# Tuning a minibinder against a DUF3870 domain-containing protein

The starting design was a 69-residue helical minibinder, and its target was a DUF3870 domain-containing protein from Bacillota. All structures and changes in binding described here were predicted computationally, and none was confirmed by measurement.

Target sequence: MTQAPQSSKLGHRTATGVISVKYESAYFCGYAKLPSALPTTVTNSGLTLGLLLELETGTILDASVTLLSELAIKMVKSYVIGKNIVDDYESISQEVLYRHQGVAAKPIIKALTDIRRAYIEYMEKNSFFLRS

Starting design: GLSEEEIEEIAYEVYDIVKKEEEGPVPAYIIYRKAYRFIKDEYGDLPEPDIEEYAKEVARIVIDLLENN

Here is the predicted structure of the unmutated complex.
Amino acid sequence: MTQAPQSSKLGHRTATGVISVKYESAYFCGYAKLPSALPTTVTNSGLTLGLLLELETGTILDASVTLLSELAIKMVKSYVIGKNIVDDYESISQEVLYRHQGVAAKPIIKALTDIRRAYIEYMEKNSFFLRS
Amino acid sequence: GLSEEEIEEIAYEVYDIVKKEEEGPVPAYIIYRKAYRFIKDEYGDLPEPDIEEYAKEVARIVIDLLENN
């Protein structure tokens, strides 16, 4: 199994980590529809949530979102950065529902759910962490 | 570190958490994360690699418990 997607970083994590991760982080994105202002041009009115995830842990290192407002982008980053996509999913979702009052709240949560699912599936494929 | 008896006790606690919080088939990684979180919260002074290995052991036991009950 190969390790160390970054050069040299994995030296002293001890060999007890049997999950083989070639890189330390990866970008995961999810897409959701936003309500459109134009009834007939709907498909380009999507929201893309991007998360930079620490692969071994699921820690959210950084985030991006395709919202127009710089304040809205700043708020979305504050909800997710530093949290764990698996462990903290419910608390992040509740924070969004409470604090992100607007049409993007449910789309953000849908995108988050899709990212969580994709990350879990990615880690499940590396099930060597539990069995051969 | 943790003894085999402590690991088994933790596994029963995590099993109960999984039964309470999850429905249907549970991905192995979810079980691992719950075990990791439990051990990290209760035994956070252990070295991180040890926490990871104990969480894997606990997860294996929990998976066996779910399959046999």
């Amino acid at each position: 199994m190969t390790q160390a997607p970054q050069s040299s970083k994995l030296g002293h994590r001890t060999a007890t980590g049997v999950i083989s991760v070639k890189y330390e982080s990866a970008y995961f994105c999810g897409y959701a529809k936003l309500p459109s202002a134009l009834p007939t041009t709907v498909t380009n009115s999507g929201l893309t949530l991007g998360l930079l995830l620490e692969l071994e842990t699921g820690t959210i290192l950084d985030a991006s979102v395709t919202l127009l407002s710089e304040l809205a982008i700043k708020m979305v980053k504050s909800y997710v950065i530093g949290k764990n996509i698996v462990d903290d999913y419910e608390s992040i979702s509740q924070e969004v529902l409470y604090r992100h009052q607007g049409v993007a709240a449910k789309p953000i949560i849908k995108a988050l759910t899709d990212i969580r699912r994709a990350y879990i599936e990615y880690m499940e494929k590396n099930s060597f962490f539990l069995r051969s | 570190g943790l003894s085999e008896e402590e690991i088994e006790e933790i596994a029963y606690e995590v099993y109960d958490i999984v039964k309470k919080e999850e429905e249907g088939p549970v991905p192995a990684y979810i079980i691992y994360r719950k075990a990791y979180r439990f051990i990290k919260d209760e035994y956070g002074d252990l070295p991180e690699p040890d926490i990871e290995e104990y969480a894997k052991e606990v997860a294996r036991i929990v998976i066996d418990l779910l399959e046999n009950n």

The binder sat on the target mainly through helix 2. Pro27, in the preceding loop, lay against target Ile120 and Glu124, while the backbones of Ala28 and Tyr29 hydrogen-bonded to Glu124. Tyr29 also hydrogen-bonded to target Tyr119 and packed against Tyr119, Met123 and Phe129. Binder Ile30 touched Ile120, Tyr32 touched Phe129, and Arg33 and Arg37 reached the target loop carrying Val86 and Asp87.

From helix 3, Lys56 rested on target Phe129, Arg60 hydrogen-bonded to the backbone of Leu130, and Glu52 lay near the like-charged target Glu56. Each step altered the working design, meaning the best one so far, and was compared with it.

## 1. Tyr29Glu/Arg33Asn

The Tyr29Glu/Arg33Asn variant was predicted to bind far less strongly, and it had no reliable placement on the target. Glutamate put a charge where an aromatic ring had met target Tyr119, Met123 and Phe129. Asparagine could not reproduce Arg33's salt bridge with target Asp87. Either loss could have mattered, and the variant was dropped.

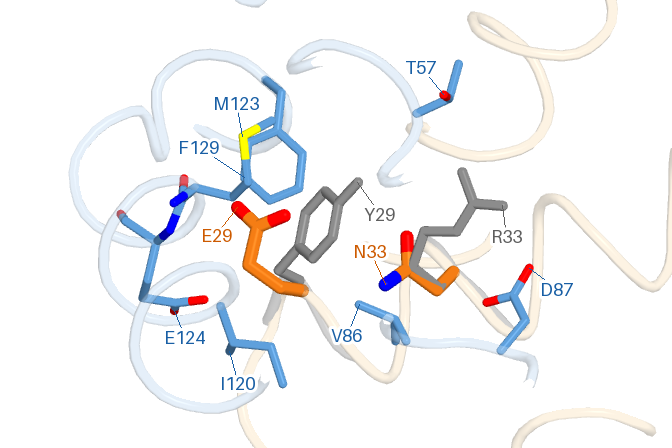
Tyr29Glu/Arg33Asn overlaid on the earlier pose, with old side chains gray, new ones orange, and target residues, including Asp87, Met123 and Phe129, blue. Each close-up shows one of several predicted models, with close polar atoms joined by dashes; the text follows the consensus of the predictions, so the two can differ.

## 2. Arg37Val

For Arg37Val, the computed change in binding was an increase. Both residues packed against target Asp87 from helix 2, and the arginine had formed no salt bridge there. A compact side chain may have made this contact with less loss of flexibility, although the contacts alone did not explain the gain. Val37 entered the working design.

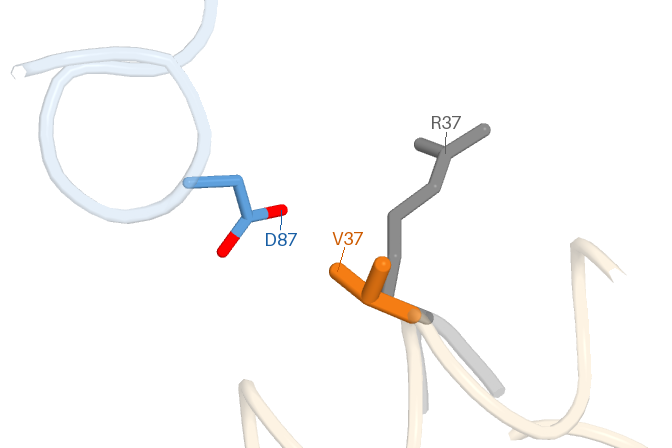
Arg37Val beside target Asp87.

## 3. Tyr32Phe/Ala59Trp

Owing to Tyr32Phe/Ala59Trp, the modelled complex weakened greatly, leaving no dependable pose. Tyr32 had packed against target Phe129, and phenylalanine kept its ring while losing the hydroxyl. Ala59, on helix 3, had only grazed target Leu130. Tryptophan may have been too bulky there, but its effect could not be separated from that of Phe32. Neither was kept.

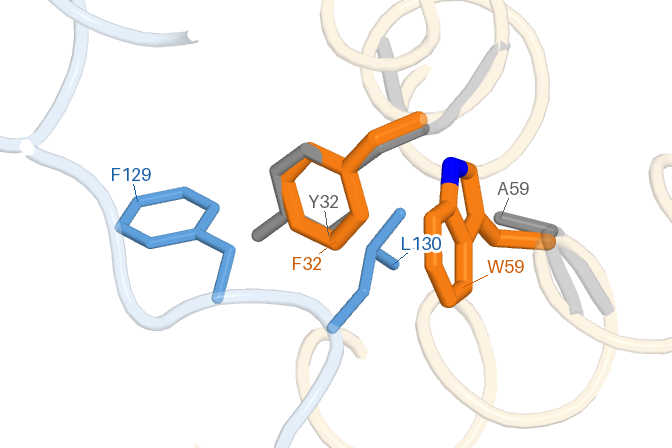
Tyr32Phe/Ala59Trp overlaid on the earlier pose, near target Phe129 and Leu130.

## 4. Lys56Ala

The Lys56Ala variant's predicted affinity fell sharply, and its position on the target became uncertain. Lysine's long hydrocarbon stem can pack against aromatic rings, and here it had met target Phe129. Trimming it to a methyl group plausibly removed support that this version of the binder needed. Lys56 stayed.

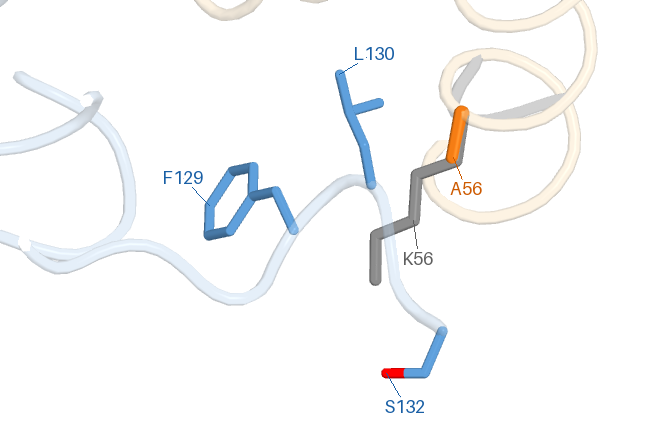
Lys56Ala overlaid on the earlier pose, near target Phe129, Leu130 and Ser132.

## 5. Ala28Thr/Arg33Lys

Set against the working design, Ala28Thr/Arg33Lys was predicted to bind less well, and it adopted a different pose. Ala28's backbone hydrogen bond to target Glu124 disappeared, while Thr28 packed against target Glu56 and hydrogen-bonded to its backbone. Lys33 kept the salt bridge to target Asp87 but lost arginine's packing on Val86. Preserving the charge was thus not enough in this pair, which was discarded.

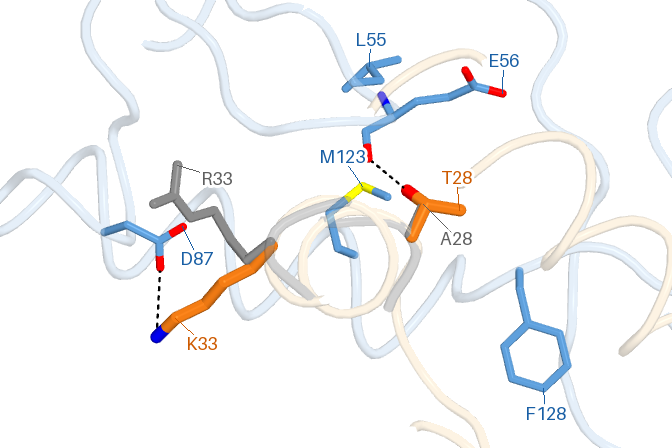
Ala28Thr/Arg33Lys near target Glu56, Asp87 and Met123, with the old binder overlaid on the new pose.

## 6. Arg33Leu/Lys56Met

The Arg33Leu/Lys56Met variant was expected to bind much less strongly, and no convincing pose emerged. Both substitutions exchanged a positive side chain for a hydrophobic one. Methionine might in principle have mimicked lysine's packing on target Phe129, but leucine could not pair with the charge of target Asp87. The pair was rejected, with each one's share unresolved.

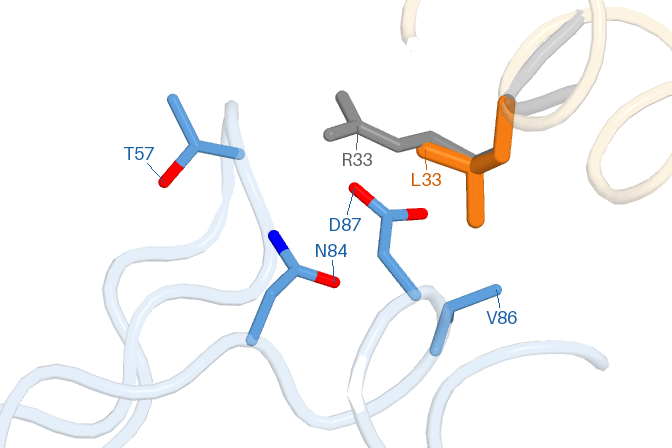
Arg33Leu overlaid on the earlier pose, near target Asn84, Val86 and Asp87.

## 7. Glu6Gln/Lys20Ala/Pro27Asp/Glu52Val

With Glu6Gln/Lys20Ala/Pro27Asp/Glu52Val, predicted binding increased. Binder positions 6 and 20, on helix 1, had no persistent target contact before or after, and by this stage neither did position 52. Asp27 kept proline's packing against target Ile120 and Glu124, though it brought a negative charge close to Glu124. These contacts offered no clear reason for the gain. All four substitutions were carried forward, with none individually credited.

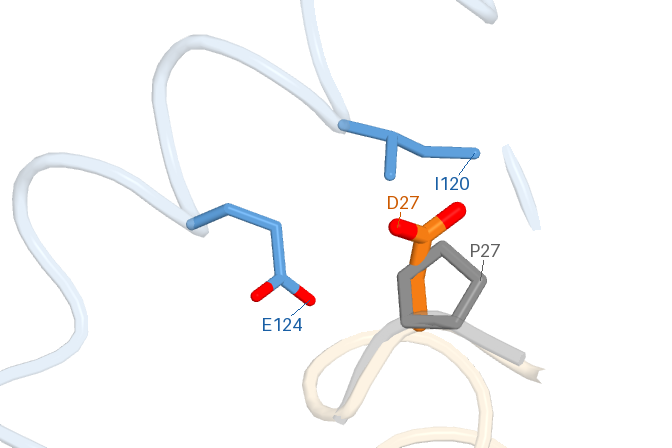
Pro27Asp beside target Ile120 and Glu124.

## 8. Ile30Val/Asp41Ser

Owing to Ile30Val/Asp41Ser, the modelled complex strengthened. Valine, one carbon smaller than isoleucine, maintained the hydrophobic contact with target Ile120. Position 41, farther along helix 2, made no lasting target contact in either form. A better fit at position 30 was one possibility, but removing the charge at 41 could also have helped. Both were kept.

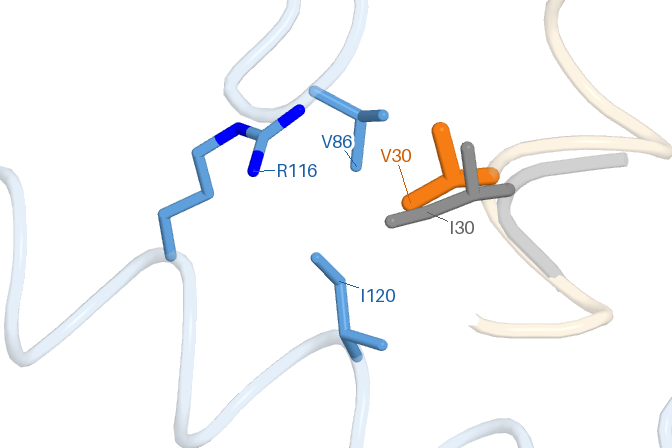
Ile30Val among target Val86, Arg116 and Ile120.

## 9. Lys56Ala/Asp64Glu

The Lys56Ala/Asp64Glu variant's predicted affinity increased. Where Lys56 had met target Phe129, Ala56 packed against target Val18, while position 64 remained without a steady contact. Elsewhere, binder Val52 gained packing on Val18, Glu53 on Thr16 and Arg60 on Arg131, and Tyr29 lost a contact it had been making with Val86.

The smaller residue may have let helix 3 settle against a new patch. Yet Lys56Ala alone had fared very poorly in step 4, so its effect apparently depended on Glu64 or on the substitutions adopted in between, such as Val52. Both changes joined the working design.

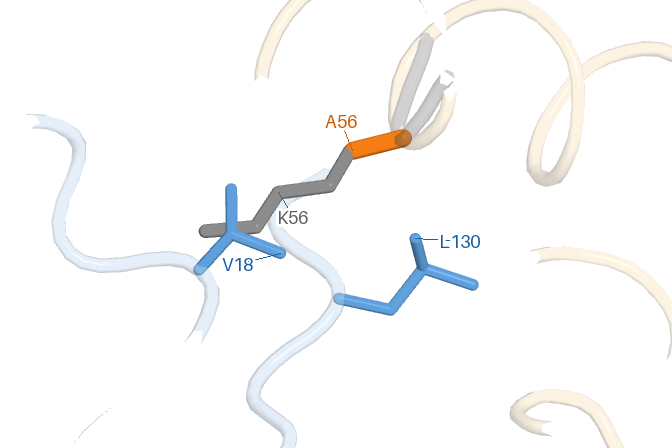
Lys56Ala near target Val18 and Leu130, with the old binder overlaid on the new pose.

## 10. Val30Ile/Ala56Ser/Ala59Gly/Ile63Val

Compared with the working design, Val30Ile/Ala56Ser/Ala59Gly/Ile63Val was far inferior in predicted binding. Ile30 still touched target Ile120 and Ser56 still touched Val18, but shortening residues 59 and 63 removed their faint contacts with Leu130. Binder Asp27 lost a salt bridge it had acquired with target Arg117, and the packing of Glu53 on Thr16 and Arg60 on Arg131 also vanished. Glycine and serine favor helices less than alanine does, so helix 3 may have loosened. None of the four was retained.

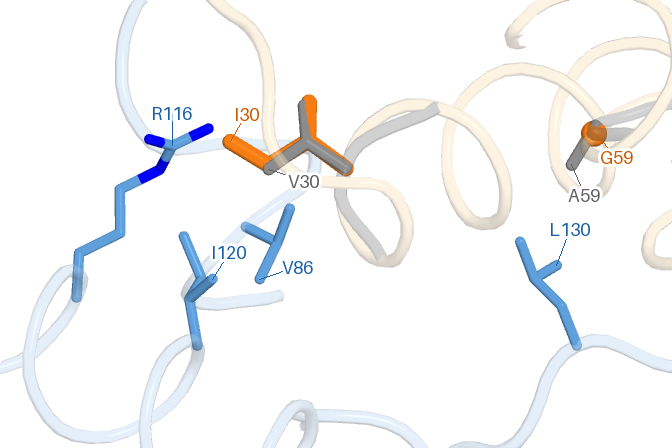
Val30Ile and Ala59Gly with target Val86, Arg116, Ile120 and Leu130.

## 11. Arg33Leu

The Arg33Leu variant was predicted to bind far less strongly and could not be placed with confidence. This step isolated a substitution from step 6. Arginine had both packed against target Val86 and formed a salt bridge with Asp87, whereas leucine offered only a shorter hydrophobic surface. The site appeared to need reach and positive charge together, and Arg33 stayed.

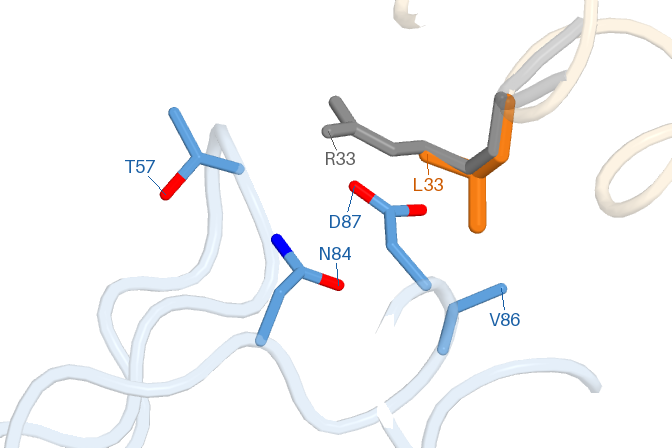
Arg33Leu overlaid on the earlier pose, near target Thr57, Val86 and Asp87.

## 12. Ala28Lys/Tyr32Phe/Arg33His/Arg60Lys

For Ala28Lys/Tyr32Phe/Arg33His/Arg60Lys, the computed change in binding was a large decrease, with no trustworthy pose. Lys28 added bulk where the binder backbone met target Glu124. Phe32 removed the hydroxyl from a ring that now packed against target Val18 and Phe128. Histidine, short and mostly neutral, was a poor stand-in for Arg33 at Asp87, and Lys60 lacked arginine's broad hydrogen-bonding tip. No single cause could be identified, and the set was dropped.

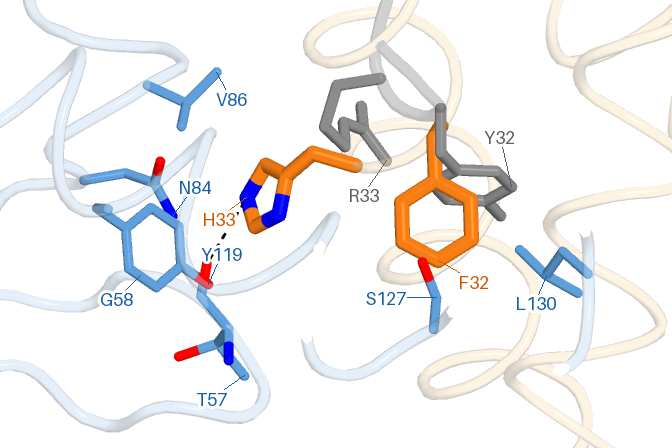
Arg33His and Tyr32Phe with target residues including Val86, Tyr119 and Leu130.

## 13. Ala28Tyr/Tyr29Ala/Val30Ile/Ala56His

With Ala28Tyr/Tyr29Ala/Val30Ile/Ala56His, the modelled complex weakened severely and lost any well-defined arrangement. Ala29 gave up the hydrogen bond to target Tyr119 and the ring that packed against Tyr119, Met123, Glu124 and Phe128. The other substitutions enlarged residues facing target Glu124, Ile120 and Val18. Lost packing, crowding or both could have been responsible. The working design was unchanged.

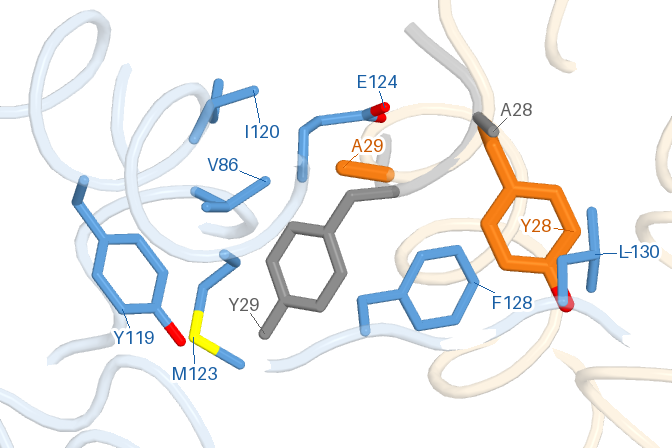
Tyr29Ala and Ala28Tyr overlaid on the earlier pose, near target Tyr119, Met123, Glu124 and Phe128.

## 14. Tyr29Ile/Val30Ala/Arg33Lys/Arg60Asn

The Tyr29Ile/Val30Ala/Arg33Lys/Arg60Asn variant's predicted affinity dropped steeply, and no reliable pose was found. Ile29 was hydrophobic but lacked tyrosine's ring and hydroxyl, and Ala30 offered less surface to target Ile120. Lys33 kept the charge but not the shape of arginine, while Asn60 had less reach toward target Leu130 and Arg131. With so many contacts disturbed, the cause remained open, and the variant was set aside.

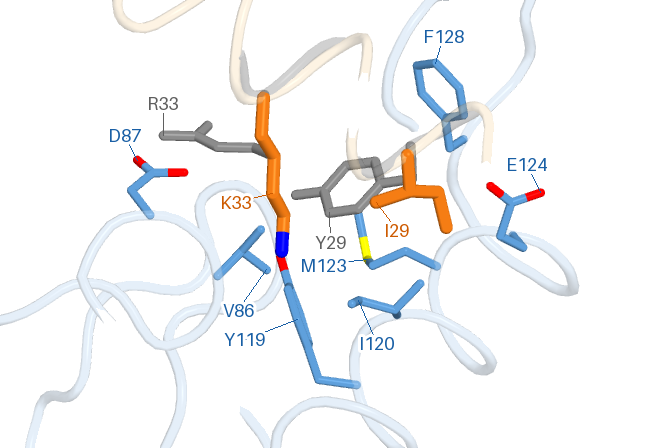
Tyr29Ile and Arg33Lys overlaid on the earlier pose, near target Val86, Asp87, Tyr119 and Phe128.

## 15. Ala59His

Against the working design, Ala59His was predicted to bind far more weakly, with no credible placement. Ala59 had only brushed target Leu130, but a light contact need not mean spare room. Together with the tryptophan variant in step 3, this suggested that a ring crowded either the target or the binder's own packing. Alanine was retained.

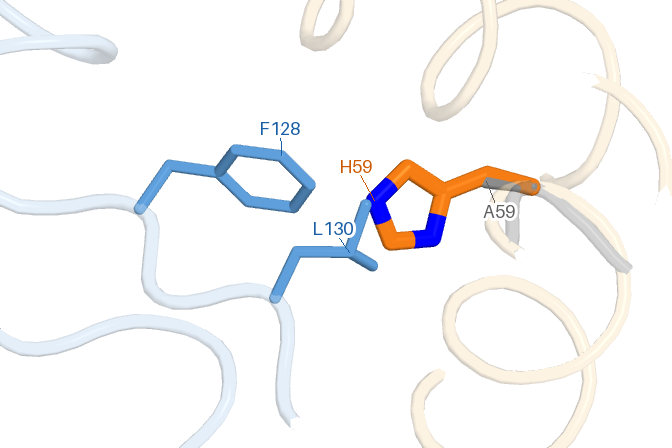
Ala59His overlaid on the earlier pose, near target Phe128 and Leu130.

## 16. Val52Arg

The Val52Arg variant was expected to bind less strongly. Arginine packed against target Glu56 and formed a salt bridge with it, but valine's contact with target Val18 was lost, as was that of binder Glu53 with Thr16. The new charge pair apparently did not repay the lost packing, so Val52 stayed.

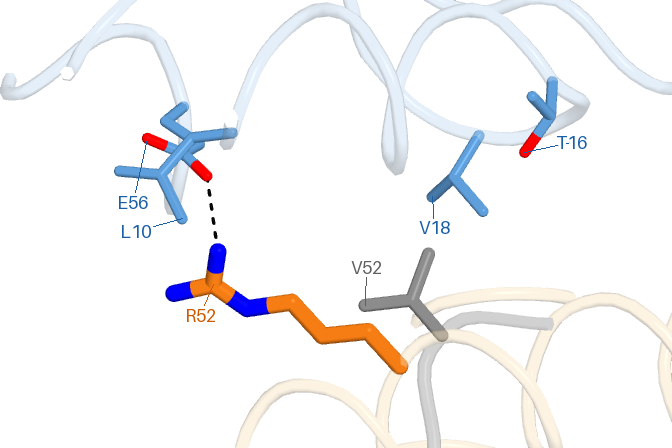
Val52Arg among target Thr16, Val18 and Glu56.

## 17. Arg60His

For Arg60His, predicted binding showed a large decrease, and the pose became uncertain. Arg60 had packed against target Leu130 and Arg131 and hydrogen-bonded to the backbone of Arg131, despite their like charges. Histidine was probably too short to maintain these contacts, and any relief of repulsion did not compensate. Arg60 was kept.

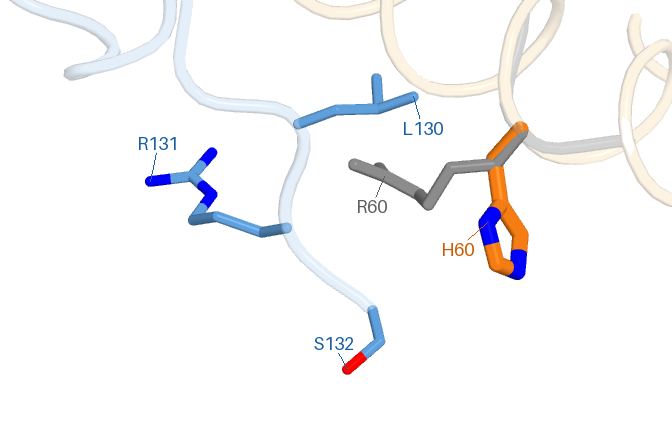
Arg60His overlaid on the earlier pose, near target Leu130, Arg131 and Ser132.

## What this target wants from a binder

The best design was the one reached in step 9. It carried Glu6Gln/Lys20Ala/Pro27Asp/Ile30Val/Arg37Val/Asp41Ser/Glu52Val/Lys56Ala/Asp64Glu and was predicted to bind far better than the start, with a confidently modelled interface.

Final design: GLSEEQIEEIAYEVYDIVKAEEEGPVDAYVIYRKAYVFIKSEYGDLPEPDIVEYAAEVARIVIELLENN

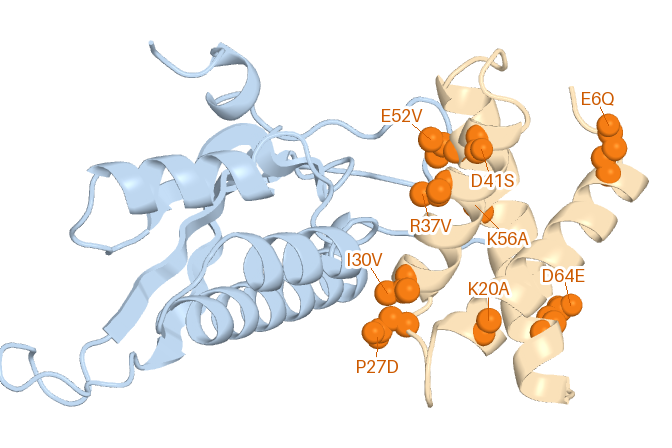
The whole final complex, with the target pale blue, the binder pale orange and side chains that differ from the start as orange spheres.

On helix 2, the predictions favored Arg33, whose length and charge suited target Val86 and Asp87, and Tyr29, whose ring and hydroxyl suited the patch around Tyr119, Met123 and Phe128. Ala28 supplied a backbone hydrogen bond to Glu124, and Tyr32 packed on Val18 and Phe128. Positions 28, 29 and 32 were changed only in combinations, so their requirements were less certain. Compact valines served at 30 and 37, and Asp27 in the adjoining loop paired with target Arg117.

On helix 3, the predictions favored small hydrophobic residues at 52 and 56 against target Val18, although Ala56 helped only in company with other substitutions. They also favored alanine at 59 and arginine at 60 beside target Leu130 and Arg131. Binder Glu53 touched Thr16 and formed a salt bridge with Arg131.

The changes to avoid, by these predictions, were shortening or neutralizing the arginines at 33 and 60, placing a ring at 59, and trading the hydrophobic packing at 52 for a salt bridge.